Engineer: The target is the acyl-CoA thioesterase YigI from Pseudomonadota: MEQRNAADLLRPRHERFRETVRESFAAQGLMRTLGASLGLVEPGIVEIAYSADPAFCQQHGFMHAGLATAVLDTACGYAALTLAAAGDDVLTAEFKVNFLRPATQPQFLARGRVIRAGRLLSVVEGDVLGFGHAGGQQDGIIRMQATMALLSREQPGD

The starting binder is a nanobody, numbered sequentially rather than by an antibody scheme: QVQLVESGGGLVQAGGSLRLSCAASGNRSNFIFMGWYRQTPGSQRELVATIILAADFKAGNTNYVDSVKGRFTISGDNAKNTVYLQMSSLKPEDTAVYYCNLRSRPGFWSELYDYWGQGTQVTVSS

The predicted pose of the binder on its target:
Amino acid sequence: MEQRNAADLLRPRHERFRETVRESFAAQGLMRTLGASLGLVEPGIVEIAYSADPAFCQQHGFMHAGLATAVLDTACGYAALTLAAAGDDVLTAEFKVNFLRPATQPQFLARGRVIRAGRLLSVVEGDVLGFGHAGGQQDGIIRMQATMALLSREQPGD
Amino acid sequence: QVQLVESGGGLVQAGGSLRLSCAASGNRSNFIFMGWYRQTPGSQRELVATIILAADFKAGNTNYVDSVKGRFTISGDNAKNTVYLQMSSLKPEDTAVYYCNLRSRPGFWSELYDYWGQGTQVTVSS
């Protein structure tokens, strides 16, 4: 039984993994509504960038913590998807989040990284970084550890 | 080794317009955000406008400080790693040194780095 650990390079299971993530992201209404942009897509690694938007803020300019959670869940799920077989899908089974700071910054980057890719489950970690109004400083806003379920699309017995 | 080259500053009468340009050298795949900040003597540098560069296959998203919304427009030419700030309806309060900023990723899962231009003076007279 071969198994990859965190020290090994993660390898995609098909050559179109970047396109698979790209197409799925483009189809998401939530990411479009937020104006989020897909960034880095590499084996086991996905980044999503977004900016503060008054439509998603509370009255004092804080972006809702739930939005950061949704973007990060998306990045983590796509990170797992980069390592899935062609035609497989990914669903979030569980996650835990820690909210480290209010999301008051103008710019954010959500980053998802696979820690371990199993046949049925992938363990993923992620964070959202905020970049302040004066520039120069980056702040951890939220961190996540998640389990992603891989859904096989193998043809039925016939 | 990123270098930012700003241009377009100068002296202009209130109500006038200027267009700032910032070209970035270096590996485009590492760039995430570009934008403009400004600073007056004795104050902290403040964000003016930013644009997302990480979207190789989507239009970048923009953000502005409230005081310039409707008057300033940031745009980018991703093929040239260049951003522009079109400033219209300029006010004396817009007088500042304007700095180009690039936030980039030098390696995967590393800390992000800020790169700053040397600044270009914008002076708006009454």
């Amino acid at each position: 039984m071969e198994q990859r650990n965190a020290a090994d390079l993660l390898r995609p299971r098909h050559e179109r993994f970047r396109e698979t993530v790209r197409e799925s992201f483009a189809a998401q209404g939530l990411m479009r509504t937020l104006g989020a942009s897909l960034g880095l897509v590499e084996p086991g690694i996905v980044e999503i960038a977004y900016s503060a938007d008054p439509a998603f803020c509370q009255q004092h300019g804080f972006m809702h913590a739930g939005l950061a959670t949704a973007v990060l869940d998306t990045a983590c799920g796509y990170a797992a998807l980069t390592l899935a077989a062609a035609g497989d899908d990914v669903l979030t089974a569980e996650f835990k989040v820690n909210f480290l700071r209010p999301a008051t910054q103008p710019q954010f980057l959500a980053r998802g990284r696979v820690i371990r890719a199993g046949r049925l489950l992938s363990v993923v970690e992620g964070d959202v970084l905020g970049f302040g109004h004066a520039g120069g400083q980056q702040d951890g806003i939220i961190r996540m550890q998640a389990t992603m379920a891989l859904l096989s699309r193998e043809q039925p017995g016939d | 080794q990123v270098q930012l080259v700003e241009s377009g500053g100068g002296l202009v009468q209130a109500g006038g317009s200027l267009r700032l340009s910032c070209a970035a050298s270096g590996n485009r795949s590492n760039f995430i955000f570009m934008g403009w900040y400004r600073q007056t003597p004795g104050s902290q540098r403040e964000l003016v406008a930013t644009i997302i560069l990480a979207a190789d296959f989507k239009a970048g998203n923009t953000n502005y400080v409230d005081s310039v919304k409707g008057r300033f427009t940031i745009s980018g030419d991703n093929a040239k790693n260049t951003v522009y700030l079109q400033m219209s309806s300029l006010k004396p309060e817009d007088t500042a040194v304007y700095y180009c900023n690039l936030r980039s990723r030098p390696g995967f899962w590393s800390e992000l780095y800020d790169y700053w231009g040397q600044g270009t003076q914008v002076t708006v007279s009454s």

How does it sit?

Analyst: Every structure and binding effect here is a calculation, with no measurement behind it. The binder lies across the target's strands. F33 in CDR1 rests against target A49, Q107 and F131. CDR2 reaches target S37 and Y50, while R105 in CDR3 forms a salt bridge with target E47. Framework residues meet the target loop around G135.

Engineer: With that as the working design, does E111Q improve binding, or is it a liability?

Analyst: Neither; it's predicted to be neutral. In CDR3, the glutamate only grazes target Q138, and the uncharged glutamine settles against it. The charge seems to matter little, and the mutation is not retained.

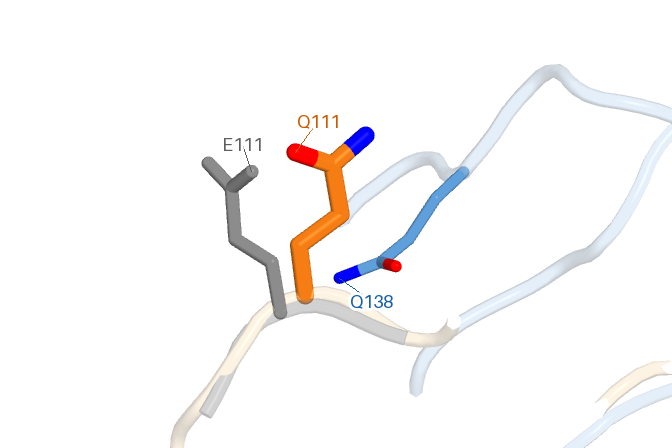
E111Q beside target Q138, with the old side chain gray, the new one orange and target residues blue. Only one of the repeated predictions is pictured each time, with dashes for its possible hydrogen bonds; only those that persist from model to model count as bonds in the text.

Engineer: What happens to binding in the K58I/F108D/W109Y variant?

Analyst: It likely stays put. At the CDR3 tip, aspartate gives up the phenylalanine's contacts with target I45 and R113, and tyrosine trades the tryptophan's contacts around target R111 for I45. Binder position 58 makes no lasting contact either way. Losses and gains may cancel; the working design stands.

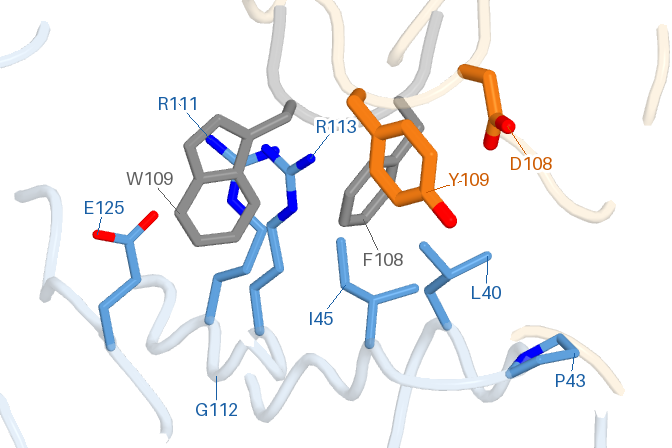
W109Y and F108D near target I45, R111 and R113.

Engineer: F33Y/I52A: keep or toss?

Analyst: Toss; predicted binding worsens. Binder Y33 keeps its neighbors and hydrogen-bonds to the backbone of target F108. But alanine in CDR2 largely vacates the isoleucine's seat on target S37, A49 and Y50. The lost packing may outweigh the new bond, though either mutation could be responsible.

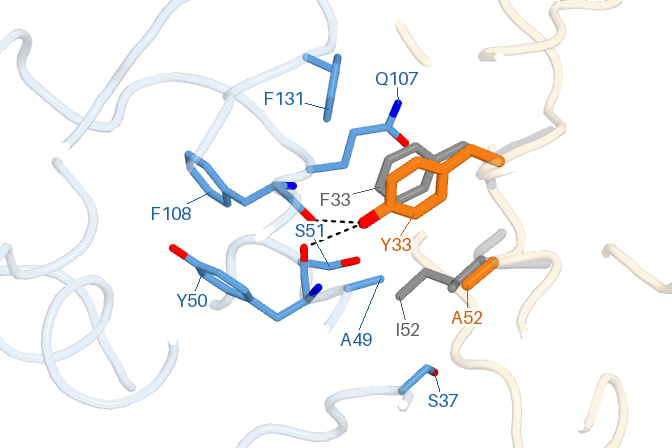
F33Y and I52A with target S37, A49, Y50 and F108.

Engineer: Assume F108I/W109Y is introduced. Is binding predicted to drop?

Analyst: No, it's predicted to rise sharply, and this becomes the working design. Binder I108 lies against target E42, while Y109 meets target L10 and I45 and hydrogen-bonds to the P43 backbone. Both leave target R113. The pose shifts, bringing binder F33 onto target F108 and L109. The earlier variant with W109Y was level, so the tyrosine may need a nonpolar neighbor.

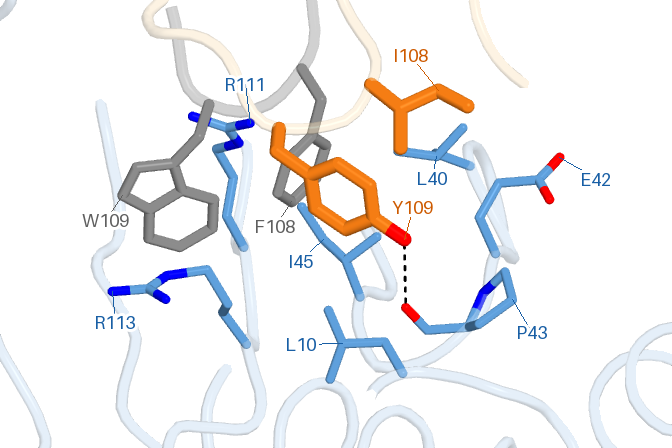
W109Y and F108I with target L10, E42, P43 and I45.

Engineer: Imagine a version differing from the working design only by F33Y/K58Q. How does its affinity compare?

Analyst: Predicted affinity is far lower, so it's discarded. Binder Y33 keeps target Q107 and F131 but loses F108 and L109. Binder position 58 still has no stable partner, so I suspect the added hydroxyl fits this largely nonpolar site poorly.

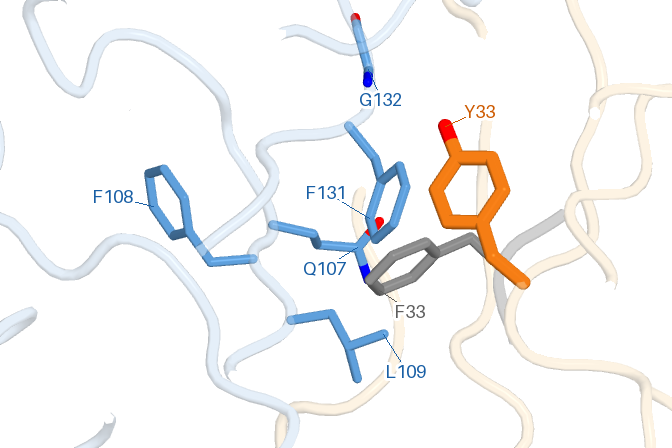
F33Y among target Q107, F108, L109 and F131.

Engineer: What does F33A/A54E/F57P do to binding?

Analyst: It greatly weakens predicted binding and is dropped. Binder A33 retains only target F131. In CDR2, E54 brings negative charge close to target E47, while position 57 stays uninvolved. Lost ring packing and charge repulsion could both contribute.

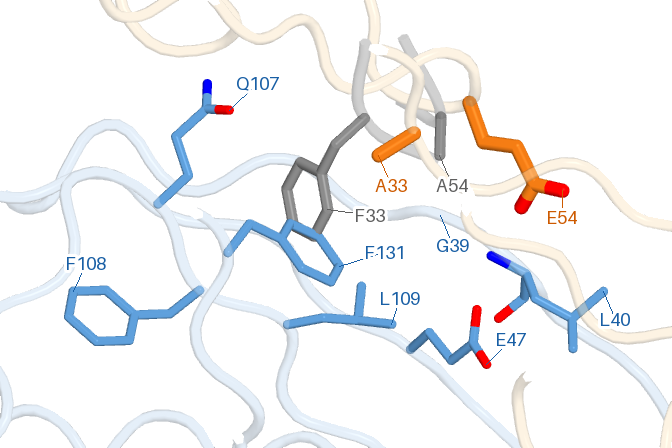
F33A and A54E with target E47, Q107, L109 and F131.

Engineer: Is F33T/R105F/S110G an improvement or a liability?

Analyst: A severe predicted liability, so it goes. It removes the binder's F33 ring and its salt bridge to target E47, and glycine may loosen a backbone that hydrogen-bonds to target R111. No reliable pose emerges, so the new contacts are unknown.

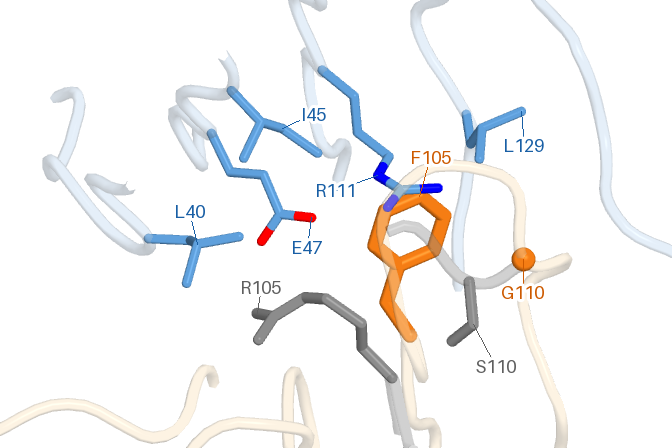
R105F and S110G laid onto the working design's pose, near target L40, E47 and R111.

Engineer: What happens to binding with L112M?

Analyst: It likely goes down, so leucine stays. In CDR3, leucine touches target L129 and makes a backbone hydrogen bond to Q138. Methionine adds target L109 and F131 but loses that bond, and binder R103 loses its bond to target G130. The extra reach may not repay those losses.

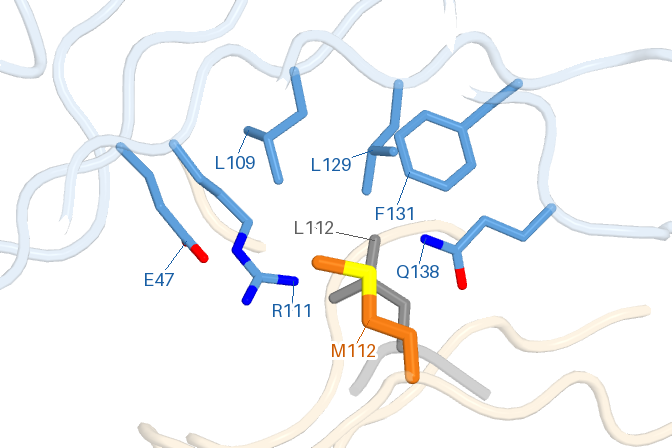
L112M with target L109, L129, F131 and Q138.

Engineer: N101H/R103E/L112D: keep or toss?

Analyst: Toss; modelled binding worsens. In CDR3, H101 leaves target F131 for G136, and E103 swaps a hydrogen bond to target G130 for bonds to Q138. Binder D112 disengages, and the pose shifts, pulling binder F33 off target F108 and L109. The new polar bonds seem poor compensation for the lost packing.

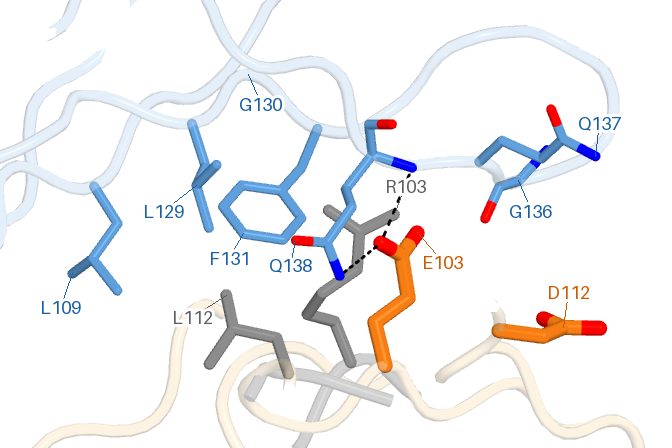
R103E and L112D with target L129, F131 and Q138.

Engineer: Suppose F33V/R103L/L112G goes in. Is binding predicted to drop?

Analyst: Yes, steeply, so it's set aside. Binder V33 holds only target F131. Binder L103 touches target F131 and Q138 without the G130 bond, and G112 keeps its backbone bond but loses target L129. Shrinking two hydrophobic side chains probably leaves gaps.

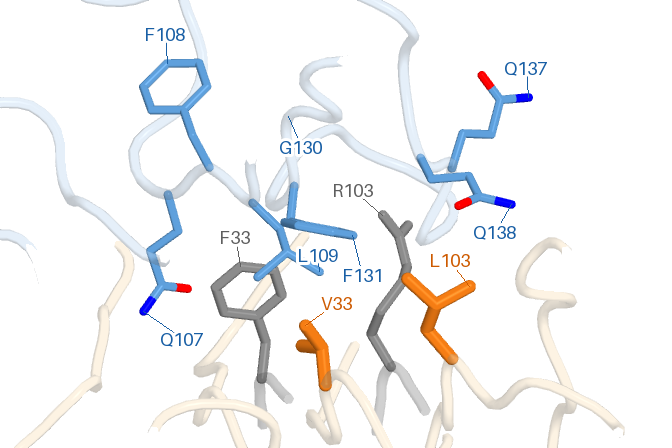
R103L and F33V with target L109, F131 and Q138.

Engineer: How does affinity compare with only A54F changed?

Analyst: Predicted affinity is higher, making this the working design. The CDR2 alanine just brushes target L38 and G39. Phenylalanine covers both, plus target S37, A49 and L109. Glycine and alanine leave room on these strands, which a flat, uncharged ring plausibly fills.

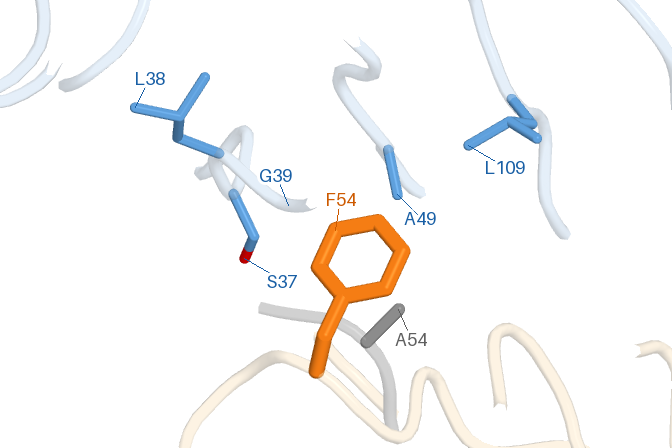
A54F against target S37, L38, G39, A49 and L109.

Engineer: What does D114M do to binding?

Analyst: It weakens predicted binding and is left out. Both side chains at this CDR3 position merely skim the target near Q137. Elsewhere, binder T50 and N101 lose target F131, and binder F33 loses target F108. The local contacts don't explain why.

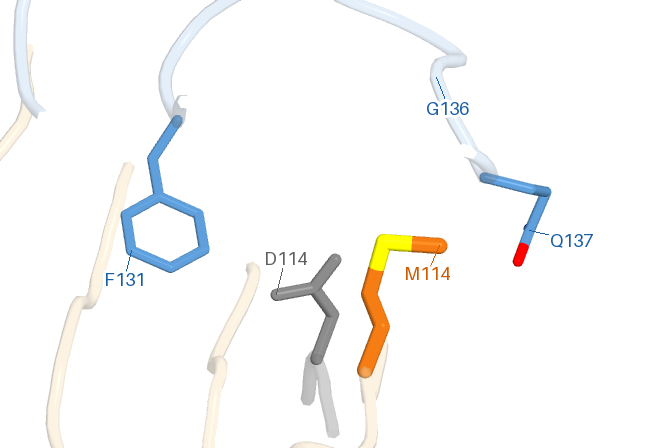
D114M near target F131, G136 and Q137.

Engineer: Does G35F/R103V/I108P help binding or hurt it?

Analyst: It's predicted to help, and all three join the working design. In CDR1, F35 reaches target Q107, F131 and G132, where glycine scarcely touched F131. Binder V103 keeps target F131 but gives up the G130 bond. Binder P108 adds target L40 to E42 and makes a backbone hydrogen bond to R111. Better filling and a stiffer CDR3 may both help, but no mutation is isolated.

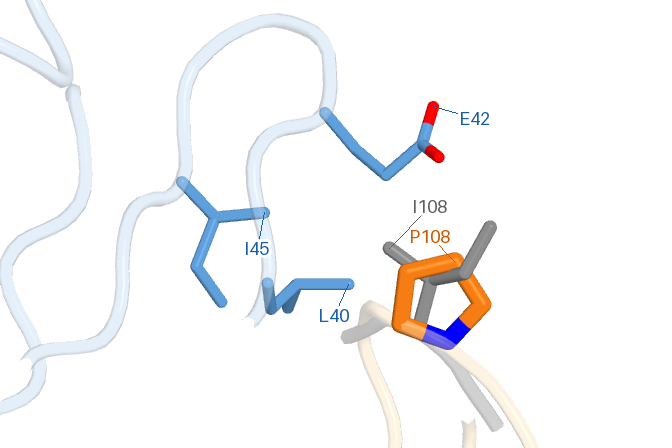
I108P with target L40, E42 and I45.

Engineer: What happens to binding in the F33K variant?

Analyst: It likely falls a long way, so phenylalanine stays. Lysine hydrogen-bonds to target Q107 and the F108 backbone, but surrenders the ring's packing there and against A49, L109 and F131. Placing a charge among those nonpolar neighbors is probably costly too.

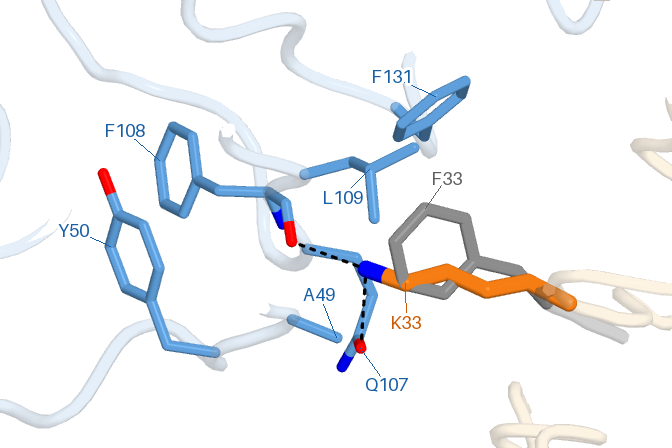
F33K among target A49, Q107, F108, L109 and F131.

Engineer: F33A/K58D: keep or toss?

Analyst: Toss; predicted binding is much worse. Binder A33 loses all the ring's contacts, and binder T50 loses its hydrogen bond to target Q107. Binder position 58 remains unengaged, so the missing ring is the likelier cause.

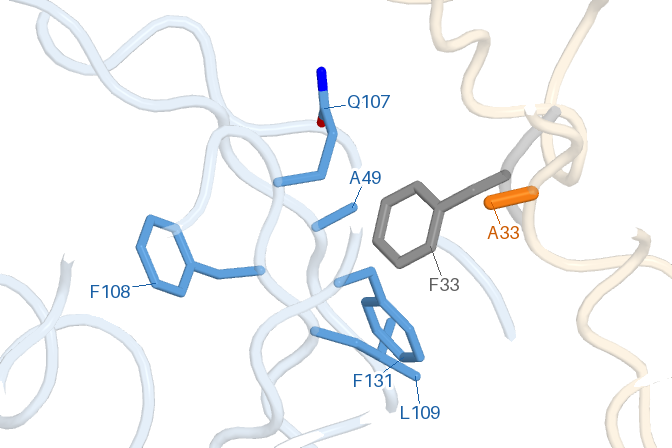
F33A with target A49, Q107, L109 and F131.

Engineer: Assume R105W is introduced. Is binding predicted to drop?

Analyst: Yes, heavily, so arginine stays. Tryptophan lies against target I45, E47 and R111 but cannot form the E47 salt bridge. Binder P108 also loses target L40, E42 and its R111 bond. The charge pair seems worth having, even with the target's positive R111 nearby.

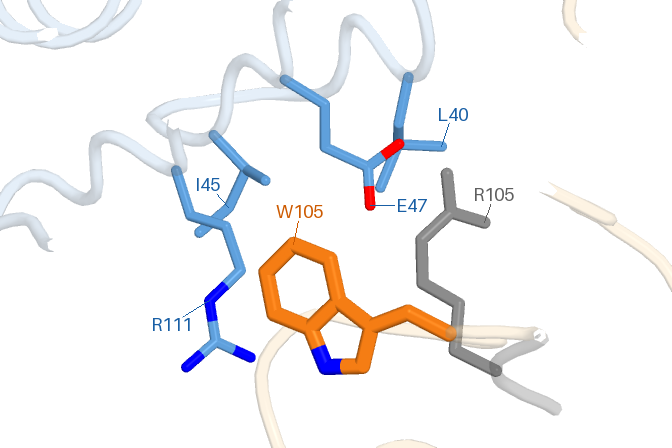
R105W with target L40, I45, E47 and R111.

Engineer: How does affinity compare for I32H/R105L/D114L?

Analyst: Predicted affinity is lower, and the working design stands. In CDR1, H32 leaves target L109 to hydrogen-bond with E47. Binder L105 loses the salt bridge and makes only glancing contact, while L114 moves from target G136 to Q137. The histidine may replace the arginine's interaction only partly.

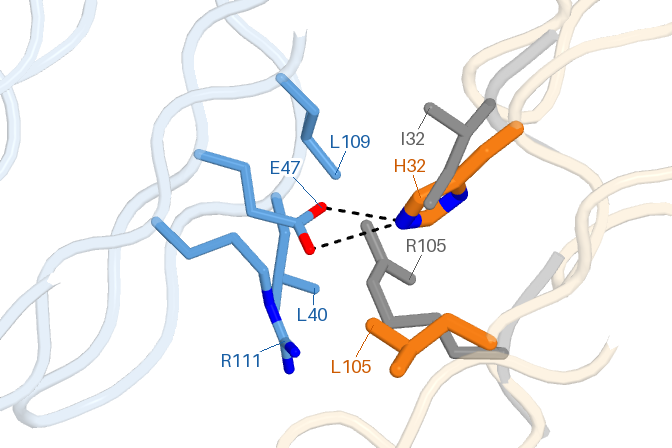
R105L and I32H with target L40, E47, L109 and R111.

Engineer: Which design comes out best overall?

Analyst: The one carrying G35F/A54F/R103V/F108P/W109Y. It is predicted to bind far better than the start, with a confidently modelled interface: QVQLVESGGGLVQAGGSLRLSCAASGNRSNFIFMFWYRQTPGSQRELVATIILFADFKAGNTNYVDSVKGRFTISGDNAKNTVYLQMSSLKPEDTAVYYCNLVSRPGPYSELYDYWGQGTQVTVSS

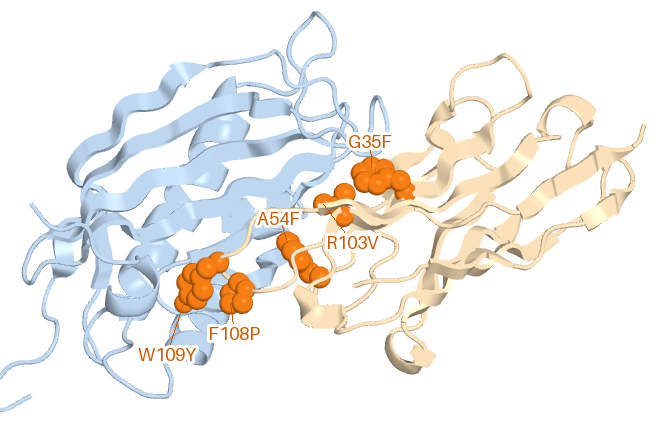
The final complex, with the target pale blue, the binder pale orange and side chains that differ from the start as orange spheres.

Engineer: What does this target want from a binder?

Analyst: The predictions favor aromatic rings across its strands: binder F33 against target A49, Q107, F108, L109 and F131, and binder F54 over target S37 to G39. They also favor binder R105 paired with target E47, and leucine at binder 112 near target F131. Binder F35, V103, P108 and Y109 belong to favorable combinations, though their individual contributions are uncertain.

They disfavor smaller or more polar side chains at binder 33, losing the arginine at 105, and methionine at 112 or 114. Acidic residues at binder 54 or 112 look risky, but appear only alongside other mutations. Extra hydrogen bonds generally don't appear to compensate for lost hydrophobic packing.